# Side-chain swaps in an antibody Fv against AF_0905

The target was UPF0292 protein AF_0905 from Archaeoglobus fulgidus.

Target sequence: MEDYKPFFEAIDELKEKSENGWVVVVEGKKDVRSLRAIGVSGEIVVFTGYASTADTLKDRKVIILTDSDAKGMEIEKGLVEALKTYGKIPDVEIKRKIFSNVRKEISKVEEISAFYEKISGIEL

Starting Fv, numbered sequentially along each chain: VH: EVQLVQSGAEVKKPGSSVKVSCKASGGTFSDYAISWVRQAPGQGLEWMGRIIPIFGDANYAQKFQGRVTITADESTSTAYMELSSLRSEDTAVYYCARESYYRGTGYYFDYWGQGTLVTVSS VL: NFMLTQPHSVSESPGKTVTISCTRSSGSIADNYVKWYQQRPGSAPTTVIYEDNQRPSGVPDRFSGSIDSSSNSASLTISGLKTEDEADYYCQSYDSSTYHWVFGGGTKLTVL

Folding the sequences together gives this model.
Amino acid sequence: MEDYKPFFEAIDELKEKSENGWVVVVEGKKDVRSLRAIGVSGEIVVFTGYASTADTLKDRKVIILTDSDAKGMEIEKGLVEALKTYGKIPDVEIKRKIFSNVRKEISKVEEISAFYEKISGIEL
Amino acid sequence: EVQLVQSGAEVKKPGSSVKVSCKASGGTFSDYAISWVRQAPGQGLEWMGRIIPIFGDANYAQKFQGRVTITADESTSTAYMELSSLRSEDTAVYYCARESYYRGTGYYFDYWGQGTLVTVSS
Amino acid sequence: NFMLTQPHSVSESPGKTVTISCTRSSGSIADNYVKWYQQRPGSAPTTVIYEDNQRPSGVPDRFSGSIDSSSNSASLTISGLKTEDEADYYCQSYDSSTYHWVFGGGTKLTVL
Repeated sequence: MEDYKPFFEAIDELKEKSENGWVVVVEGKKDVRSLRAIGVSGEIVVFTGYASTADTLKDRKVIILTDSDAKGMEIEKGLVEALKTYGKIPDVEIKRKIFSNVRKEISKVEEISAFYEKISGIEL
Repeated sequence: EVQLVQSGAEVKKPGSSVKVSCKASGGTFSDYAISWVRQAPGQGLEWMGRIIPIFGDANYAQKFQGRVTITADESTSTAYMELSSLRSEDTAVYYCARESYYRGTGYYFDYWGQGTLVTVSS
Repeated sequence: NFMLTQPHSVSESPGKTVTISCTRSSGSIADNYVKWYQQRPGSAPTTVIYEDNQRPSGVPDRFSGSIDSSSNSASLTISGLKTEDEADYYCQSYDSSTYHWVFGGGTKLTVL
């Protein structure tokens, strides 16, 4: 866990896609605040239900960024299935890249901003 | 207003099956999971399994694996729980419950059906 | 898999405070949110606490929830007890390893 380069690269990829019209789906308002703090500037949508969220996003490019825990994976799986009915394939790999090397330290999207600040030394 | 209305009480013989329905109204059926919970007379709540209608797969507690089947019909907004090979120990009130996720409320059972008494006697 | 253990019964006088414990047998109580349900005789359960310490709309503020990591337990506290609080109370948590819900054994609250 001393090498956080993959984490920062995943955050940069997230920010770039967000700037280029990809919509980020999260579980709650604290997640939105965390992502805004690290510079995610595009549209962020809070999950409100599988069918309702997928209908909102059926014509968009989507990144699913739910928590890296059992509930977050369950929401991701269900939302992927719901979007499939519209012929959409959301990005689920950015979440995997963000959490893969930091899972011992954080598992929730709302924790990202404080962790980013801690390991980067950049005041947010 | 969200409501879950279950089918009526049933009396069954050992070895038979029962199928309980749970009709949802007042919400978007495919947004949520439906769980089934039973309660034997004088006993506590026991989770049996759940279904997320949007992808149709059910998940069952180990105790009921092989005897319970949970299904959903999106067109009628109805979930079903079928329990087979009934025994006297299966006498209980069977509840359906909606597993809500909503921003700021977290995950919990926000609406419950009225319960269906299933009596298994010879 | 883990179990949630509650006392079988508790009793207390009107106006007093009662605390109902919910102890997790393995893994950390803090790994998943704890919910509390109230069930009166002949009725379906209703939620009084979710996300460890949050109240749904309409639940009085004399109901509160807490987590104690050192004892690996959650607690439901009811202050200013009223006779209408007499009910069974269940804690509930999620088993992340199996994607299953787990209920505590339930606690009968008697208000004397």

All structures and binding effects here were computed, so experiments might tell a different story.

## Variant 1: heavy G104D and T105S

These swaps changed two neighbours in CDR-H3. The starting Fv had no reliable modelled position on the target, so neither old residue had assignable contacts. With both swaps in place, the Fv was predicted to bind about the same, and the start remained the running best.

Heavy D104 lay against target G28 and K29 and hydrogen-bonded to the K29 backbone, while heavy S105 found no lasting partner. That small foothold apparently added little.

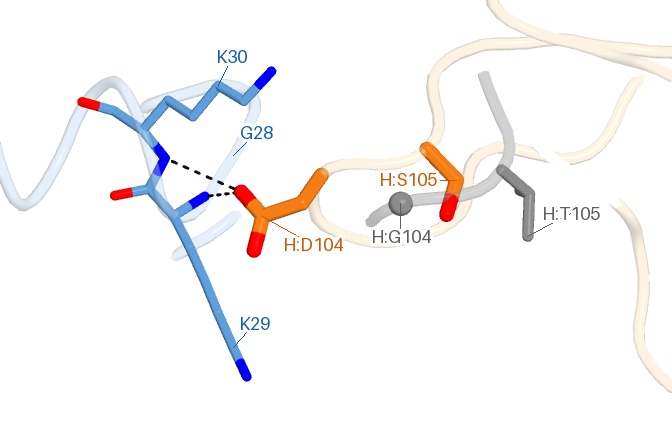
Heavy G104D and T105S near target G28, K29 and K30, with old side chains gray, new ones orange and target residues blue. Throughout, dashed lines are the polar contacts of just the one model drawn; the text counts only contacts that most of the models share.

## Variant 2: heavy R103D, G104S and T105R

This set reversed the charge at heavy 103, replaced the glycine and put an arginine at 105, again with no old contacts to go on. It seemed to diminish predicted affinity and was dropped.

The Fv still had no dependable placement, so contacts could not explain the decline.

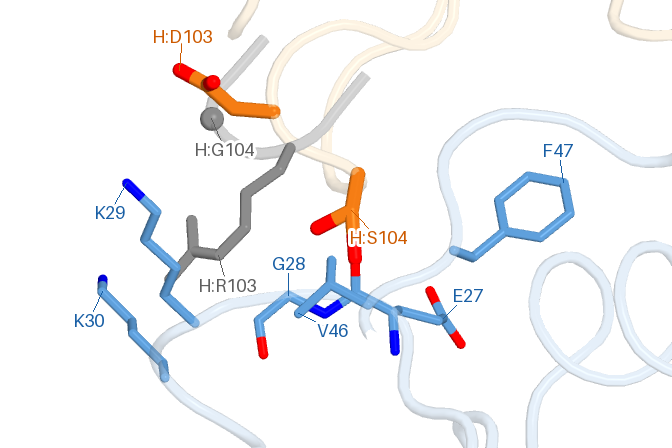
Heavy R103D and G104S with target E27, G28, K29, K30, V46 and F47.

## Variant 3: heavy G104P and T105S

Proline and serine went into the same unplaced CDR-H3 loop. The predicted affinity they conferred trailed that of the running best.

No clear binding geometry emerged. This differed from variant 1 only at heavy 104, so proline's restricted backbone may have suited the loop less well than aspartate.

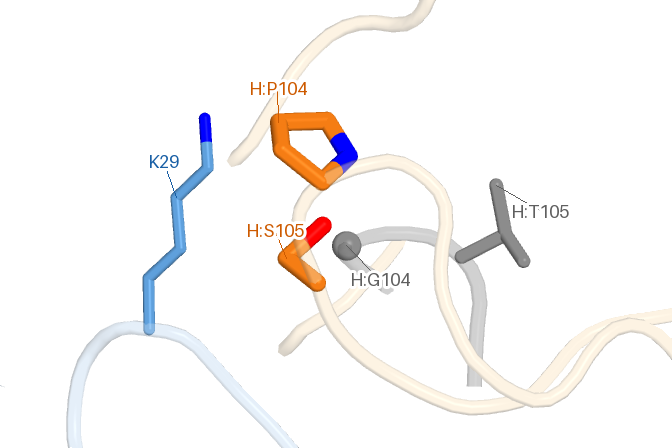
Heavy G104P and T105S beside target K29.

## Variant 4: heavy F55Y and Y107W

Heavy F55 in CDR-H2 gained a hydroxyl, and heavy Y107 in CDR-H3 became a larger aromatic. Neither had defined partners at the start. With these swaps, the Fv was predicted to bind far better, and it became the running best.

It now settled into a definite position, with heavy Y55 against target K77 and heavy W107 against target F47 and Y50. The broad indole plausibly anchored the loop on that aromatic pair, while the tyrosine ring could rest along the lysine's hydrocarbon stem. The swaps came together, so neither could take sole credit.

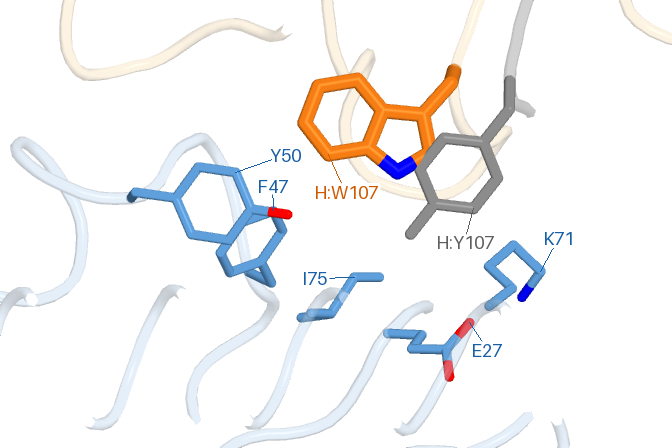
Heavy Y107W among target E27, F47, Y50, K71 and I75.

## Variant 5: light Y99E

Light Y99 in CDR-L3 rested on target A70, K71 and E74. Swapping it for glutamate seemed to diminish modelled affinity sharply, so the tyrosine stayed.

The Fv could no longer be placed reliably. The swap probably removed a useful packing surface from that helix, and may also have brought a negative charge too near target E74.

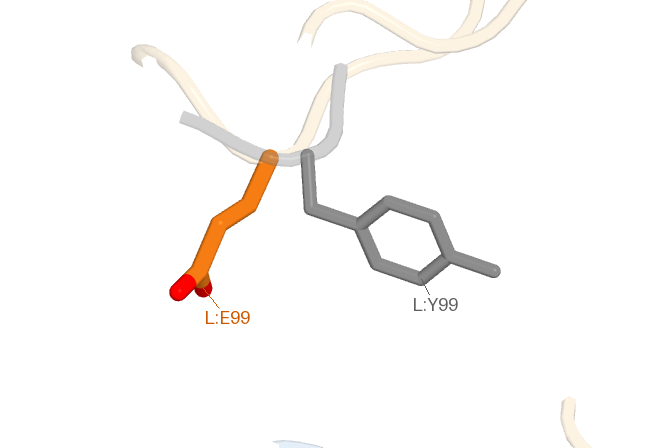
Light Y99E, with the old binder laid onto the new pose and no target residue close enough to draw.

## Variant 6: heavy G27Y and D57E

Neither heavy G27 in CDR-H1 nor heavy D57 in CDR-H2 touched the target consistently. The computed affinity with this pair roughly equalled that of the running best, which was retained.

Heavy Y27 found no partner, but the longer E57 formed a salt bridge with target K77. Heavy Y32 picked up target G49 and the T48 backbone, heavy Y55 reached target G78, and heavy I54 lost target A51. Exposed salt bridges compete with water, which may be why this one brought no evident benefit.

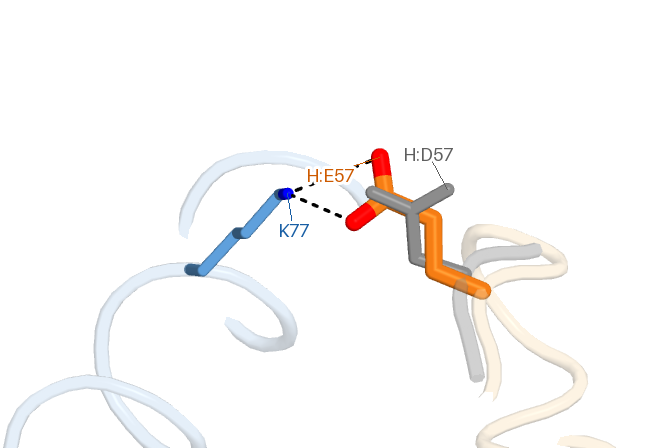
Heavy D57E beside target K77.

## Variant 7: heavy G27Y and S100G

Here heavy G27Y came with a swap at heavy S100 in CDR-H3, and both old residues lacked steady target contacts. With the pair in place, the Fv was expected to bind far worse, and it was discarded.

The defined binding geometry disappeared. Since G27Y had been tolerated in variant 6, S100G was the likelier cause, perhaps because glycine loosened the loop carrying heavy W107. It was never tested alone, though.

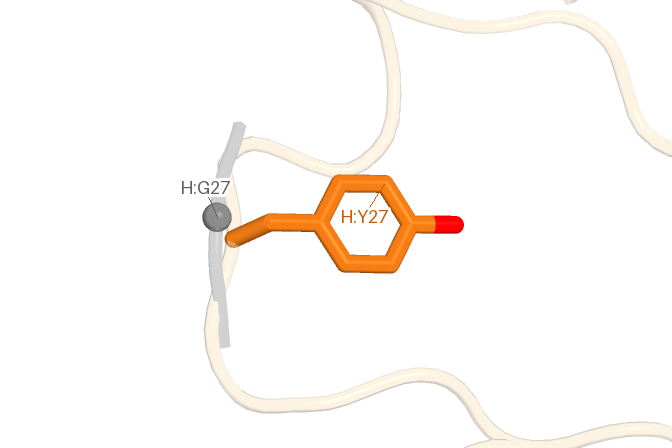
Heavy G27Y, with the old binder overlaid on the new pose and no target residue within drawing range.

## Variant 8: light N32D

Light N32 in CDR-L1 had no regular partner on the target. Turning its amide into an acid seemed to cut predicted affinity severely, leaving the running best unchanged.

Yet light D32 formed a salt bridge with target K71, heavy D57 formed one with target K77, light Y33 hydrogen-bonded to target K30, and heavy Y55 met target G78. Meanwhile, light Y99 lost target K71 and heavy I54 lost target A51. Those exchanges did not readily explain so large a drop.

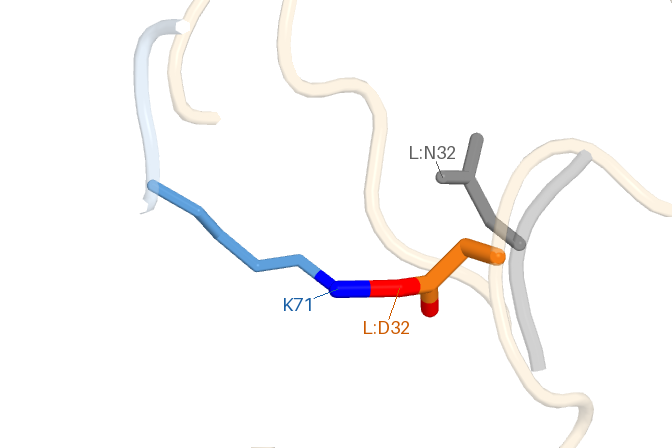
Light N32D next to target K71.

## Variant 9: heavy A33H

Heavy A33 in CDR-H1 was a small residue with no steady hold on the target. The predicted affinity conferred by histidine exceeded that of the running best, so this swap was carried forward.

Heavy H33 both pressed against target Y50 and hydrogen-bonded to it. A polar ring suits tyrosine on both counts, which likely accounted for the gain. Heavy Y55 also reached target G78, heavy D57 paired with target K77, and heavy N59 hydrogen-bonded to target E74. Heavy I54 let go of target A51, and light Y99 of target E74.

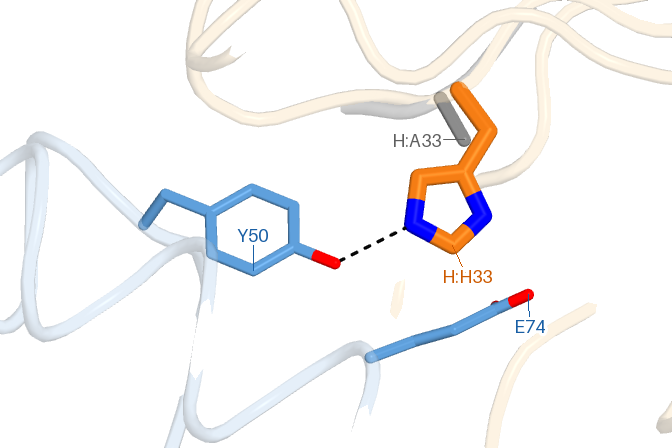
Heavy A33H with target Y50 and E74.

## Variant 10: heavy D57E

Heavy D57 now had a salt bridge to target K77, and this swap lengthened it by one methylene. With glutamate in place, the Fv was predicted to bind about as well, so the running best stood.

The bridge persisted, and the backbone of light D31 gained a hydrogen bond to target K108. Either acid apparently had enough reach for the flexible target K77.

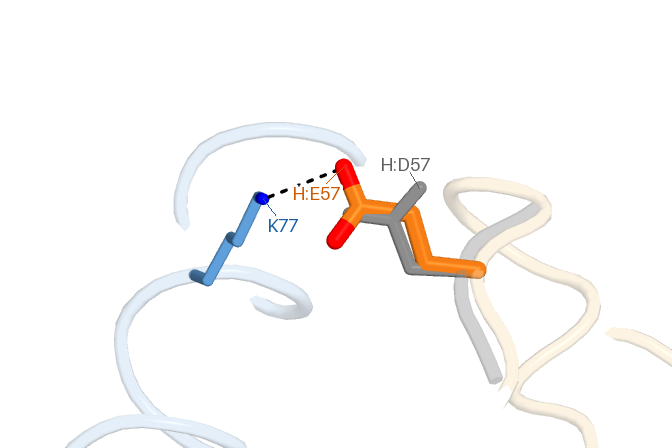
Heavy D57E and target K77.

## Variant 11: heavy D57E and T105R, light T98L

Before these swaps, heavy D57 paired with target K77, heavy T105 grazed target K71, and light T98 in CDR-L3 just brushed target A70. The trio seemed to leave modelled affinity intact and was not adopted.

Heavy E57 kept the bridge, while heavy R105 and light L98 made no lasting contacts. Light Y94 replaced light Y99 against target K71, heavy N59 lost its bond to target E74, and heavy Y101 came off target T48. The two threonines had probably contributed little.

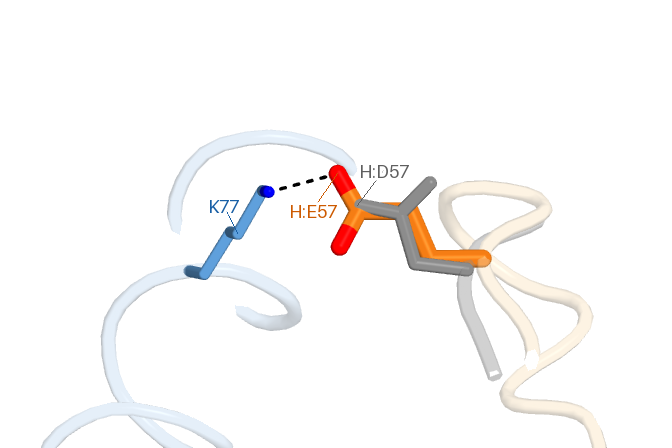
Heavy D57E shown with target K77.

## Variant 12: heavy D57E, R103S and G106D, light N32D and H100G

Heavy D57 bridged to target K77, and heavy R103 lay across target V46 and T48. Heavy G106 in CDR-H3, light N32, and light H100 in CDR-L3 had no steady partners. The computed affinity with all five swaps exceeded that of the running best, and the whole set was kept.

Heavy D106 and light D32 both formed salt bridges with target K71, and heavy E57 held target K77. Heavy S103 and light G100 had no lasting contacts. Light Y94 took over from light Y99 against target K71, and heavy N59 lost its bond to target E74.

Light K35 also ended up near target K71, so the two acids may have both gripped the target lysine and eased that repulsion. Light N32D alone had fared far worse in variant 8 despite making the same bridge, which suggested that its effect depended on its surroundings. No single swap could be credited.

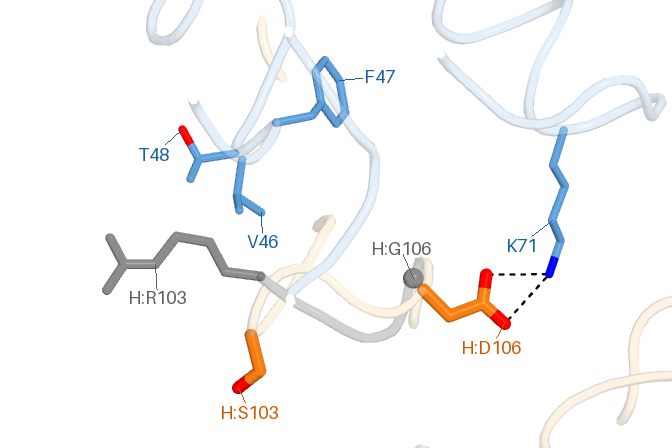
Heavy R103S and G106D with target V46, F47, T48 and K71.

## Variant 13: heavy I54Y

Heavy I54 in CDR-H2 nestled against target Y50, G78 and A82. With tyrosine there, the Fv was predicted to bind far worse, and isoleucine was retained.

Heavy Y54 touched target Y50, A51, E81, A82 and T85, hydrogen-bonding to T85. Heavy N59 regained target E74, and light Y94 met target A70. However, packing was lost between heavy D31 and target S52, and between heavy I52 and target E74. The bigger ring may have overfilled a snug site and displaced its neighbours.

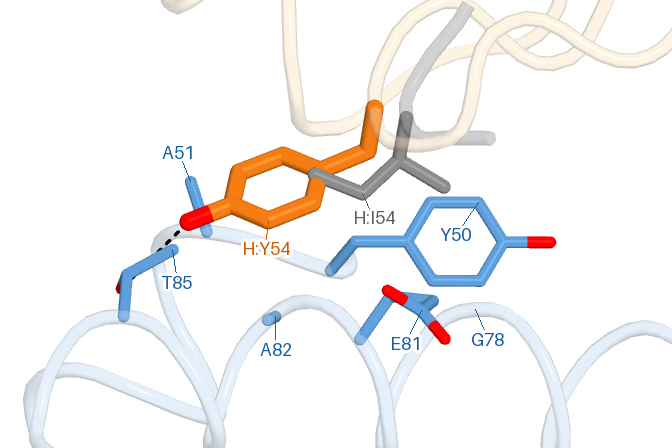
Heavy I54Y among target Y50, A51, G78, E81, A82 and T85.

## Variant 14: heavy S30W

Heavy S30 in CDR-H1 only skimmed target Y50 and A51. Tryptophan seemed to diminish predicted affinity slightly, so the serine stayed.

Heavy W30 made the same glancing contacts, while heavy W107 added target I75. The extra bulk presumably found nowhere to bury itself at this edge.

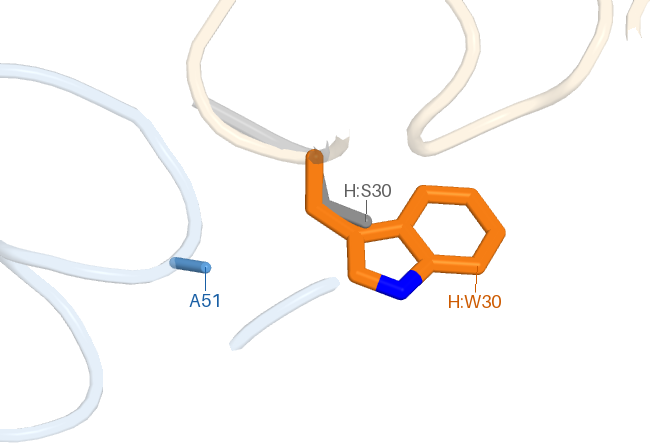
Heavy S30W near target A51.

## The final design and what the predictions favored

Variant 12 was the overall best, with a confidently modelled interface and far better predicted binding than the start. It carried heavy A33H, F55Y, D57E, R103S, G106D and Y107W, plus light N32D and H100G.

Final sequence: VH: EVQLVQSGAEVKKPGSSVKVSCKASGGTFSDYHISWVRQAPGQGLEWMGRIIPIYGEANYAQKFQGRVTITADESTSTAYMELSSLRSEDTAVYYCARESYYSGTDWYFDYWGQGTLVTVSS VL: NFMLTQPHSVSESPGKTVTISCTRSSGSIADDYVKWYQQRPGSAPTTVIYEDNQRPSGVPDRFSGSIDSSSNSASLTISGLKTEDEADYYCQSYDSSTYGWVFGGGTKLTVL

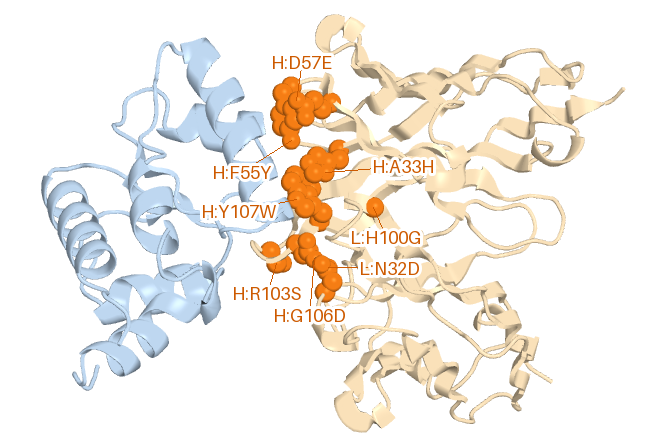
The whole final complex, with the target pale blue, the binder pale orange and side chains that differ from the start as orange spheres.

The predictions favored rings around target F47 and Y50. Heavy W107 covered both, heavy H33 bonded to Y50, and heavy Y101 lay against target E27, F47 and I75. Beside them, heavy D31 hydrogen-bonded to the target backbone from Y50 to S52.

Along the target helix from A70 to A82, they favored compact hydrophobics at heavy I52 and I54, and tyrosines at heavy 55, light 94 and light 99. Opposite charges completed the fit: heavy R50 for target E74, either acid at heavy 57 for target K77, and heavy D106 with light D32 for target K71, that pair supported only as part of a larger set.

They argued against glutamate at light 99, large aromatics at heavy 54 and, mildly, heavy 30, light N32D on its own, and probably glycine at heavy 100 or proline at heavy 104. An added salt bridge or hydrogen bond was, by itself, a poor guide to better predicted binding.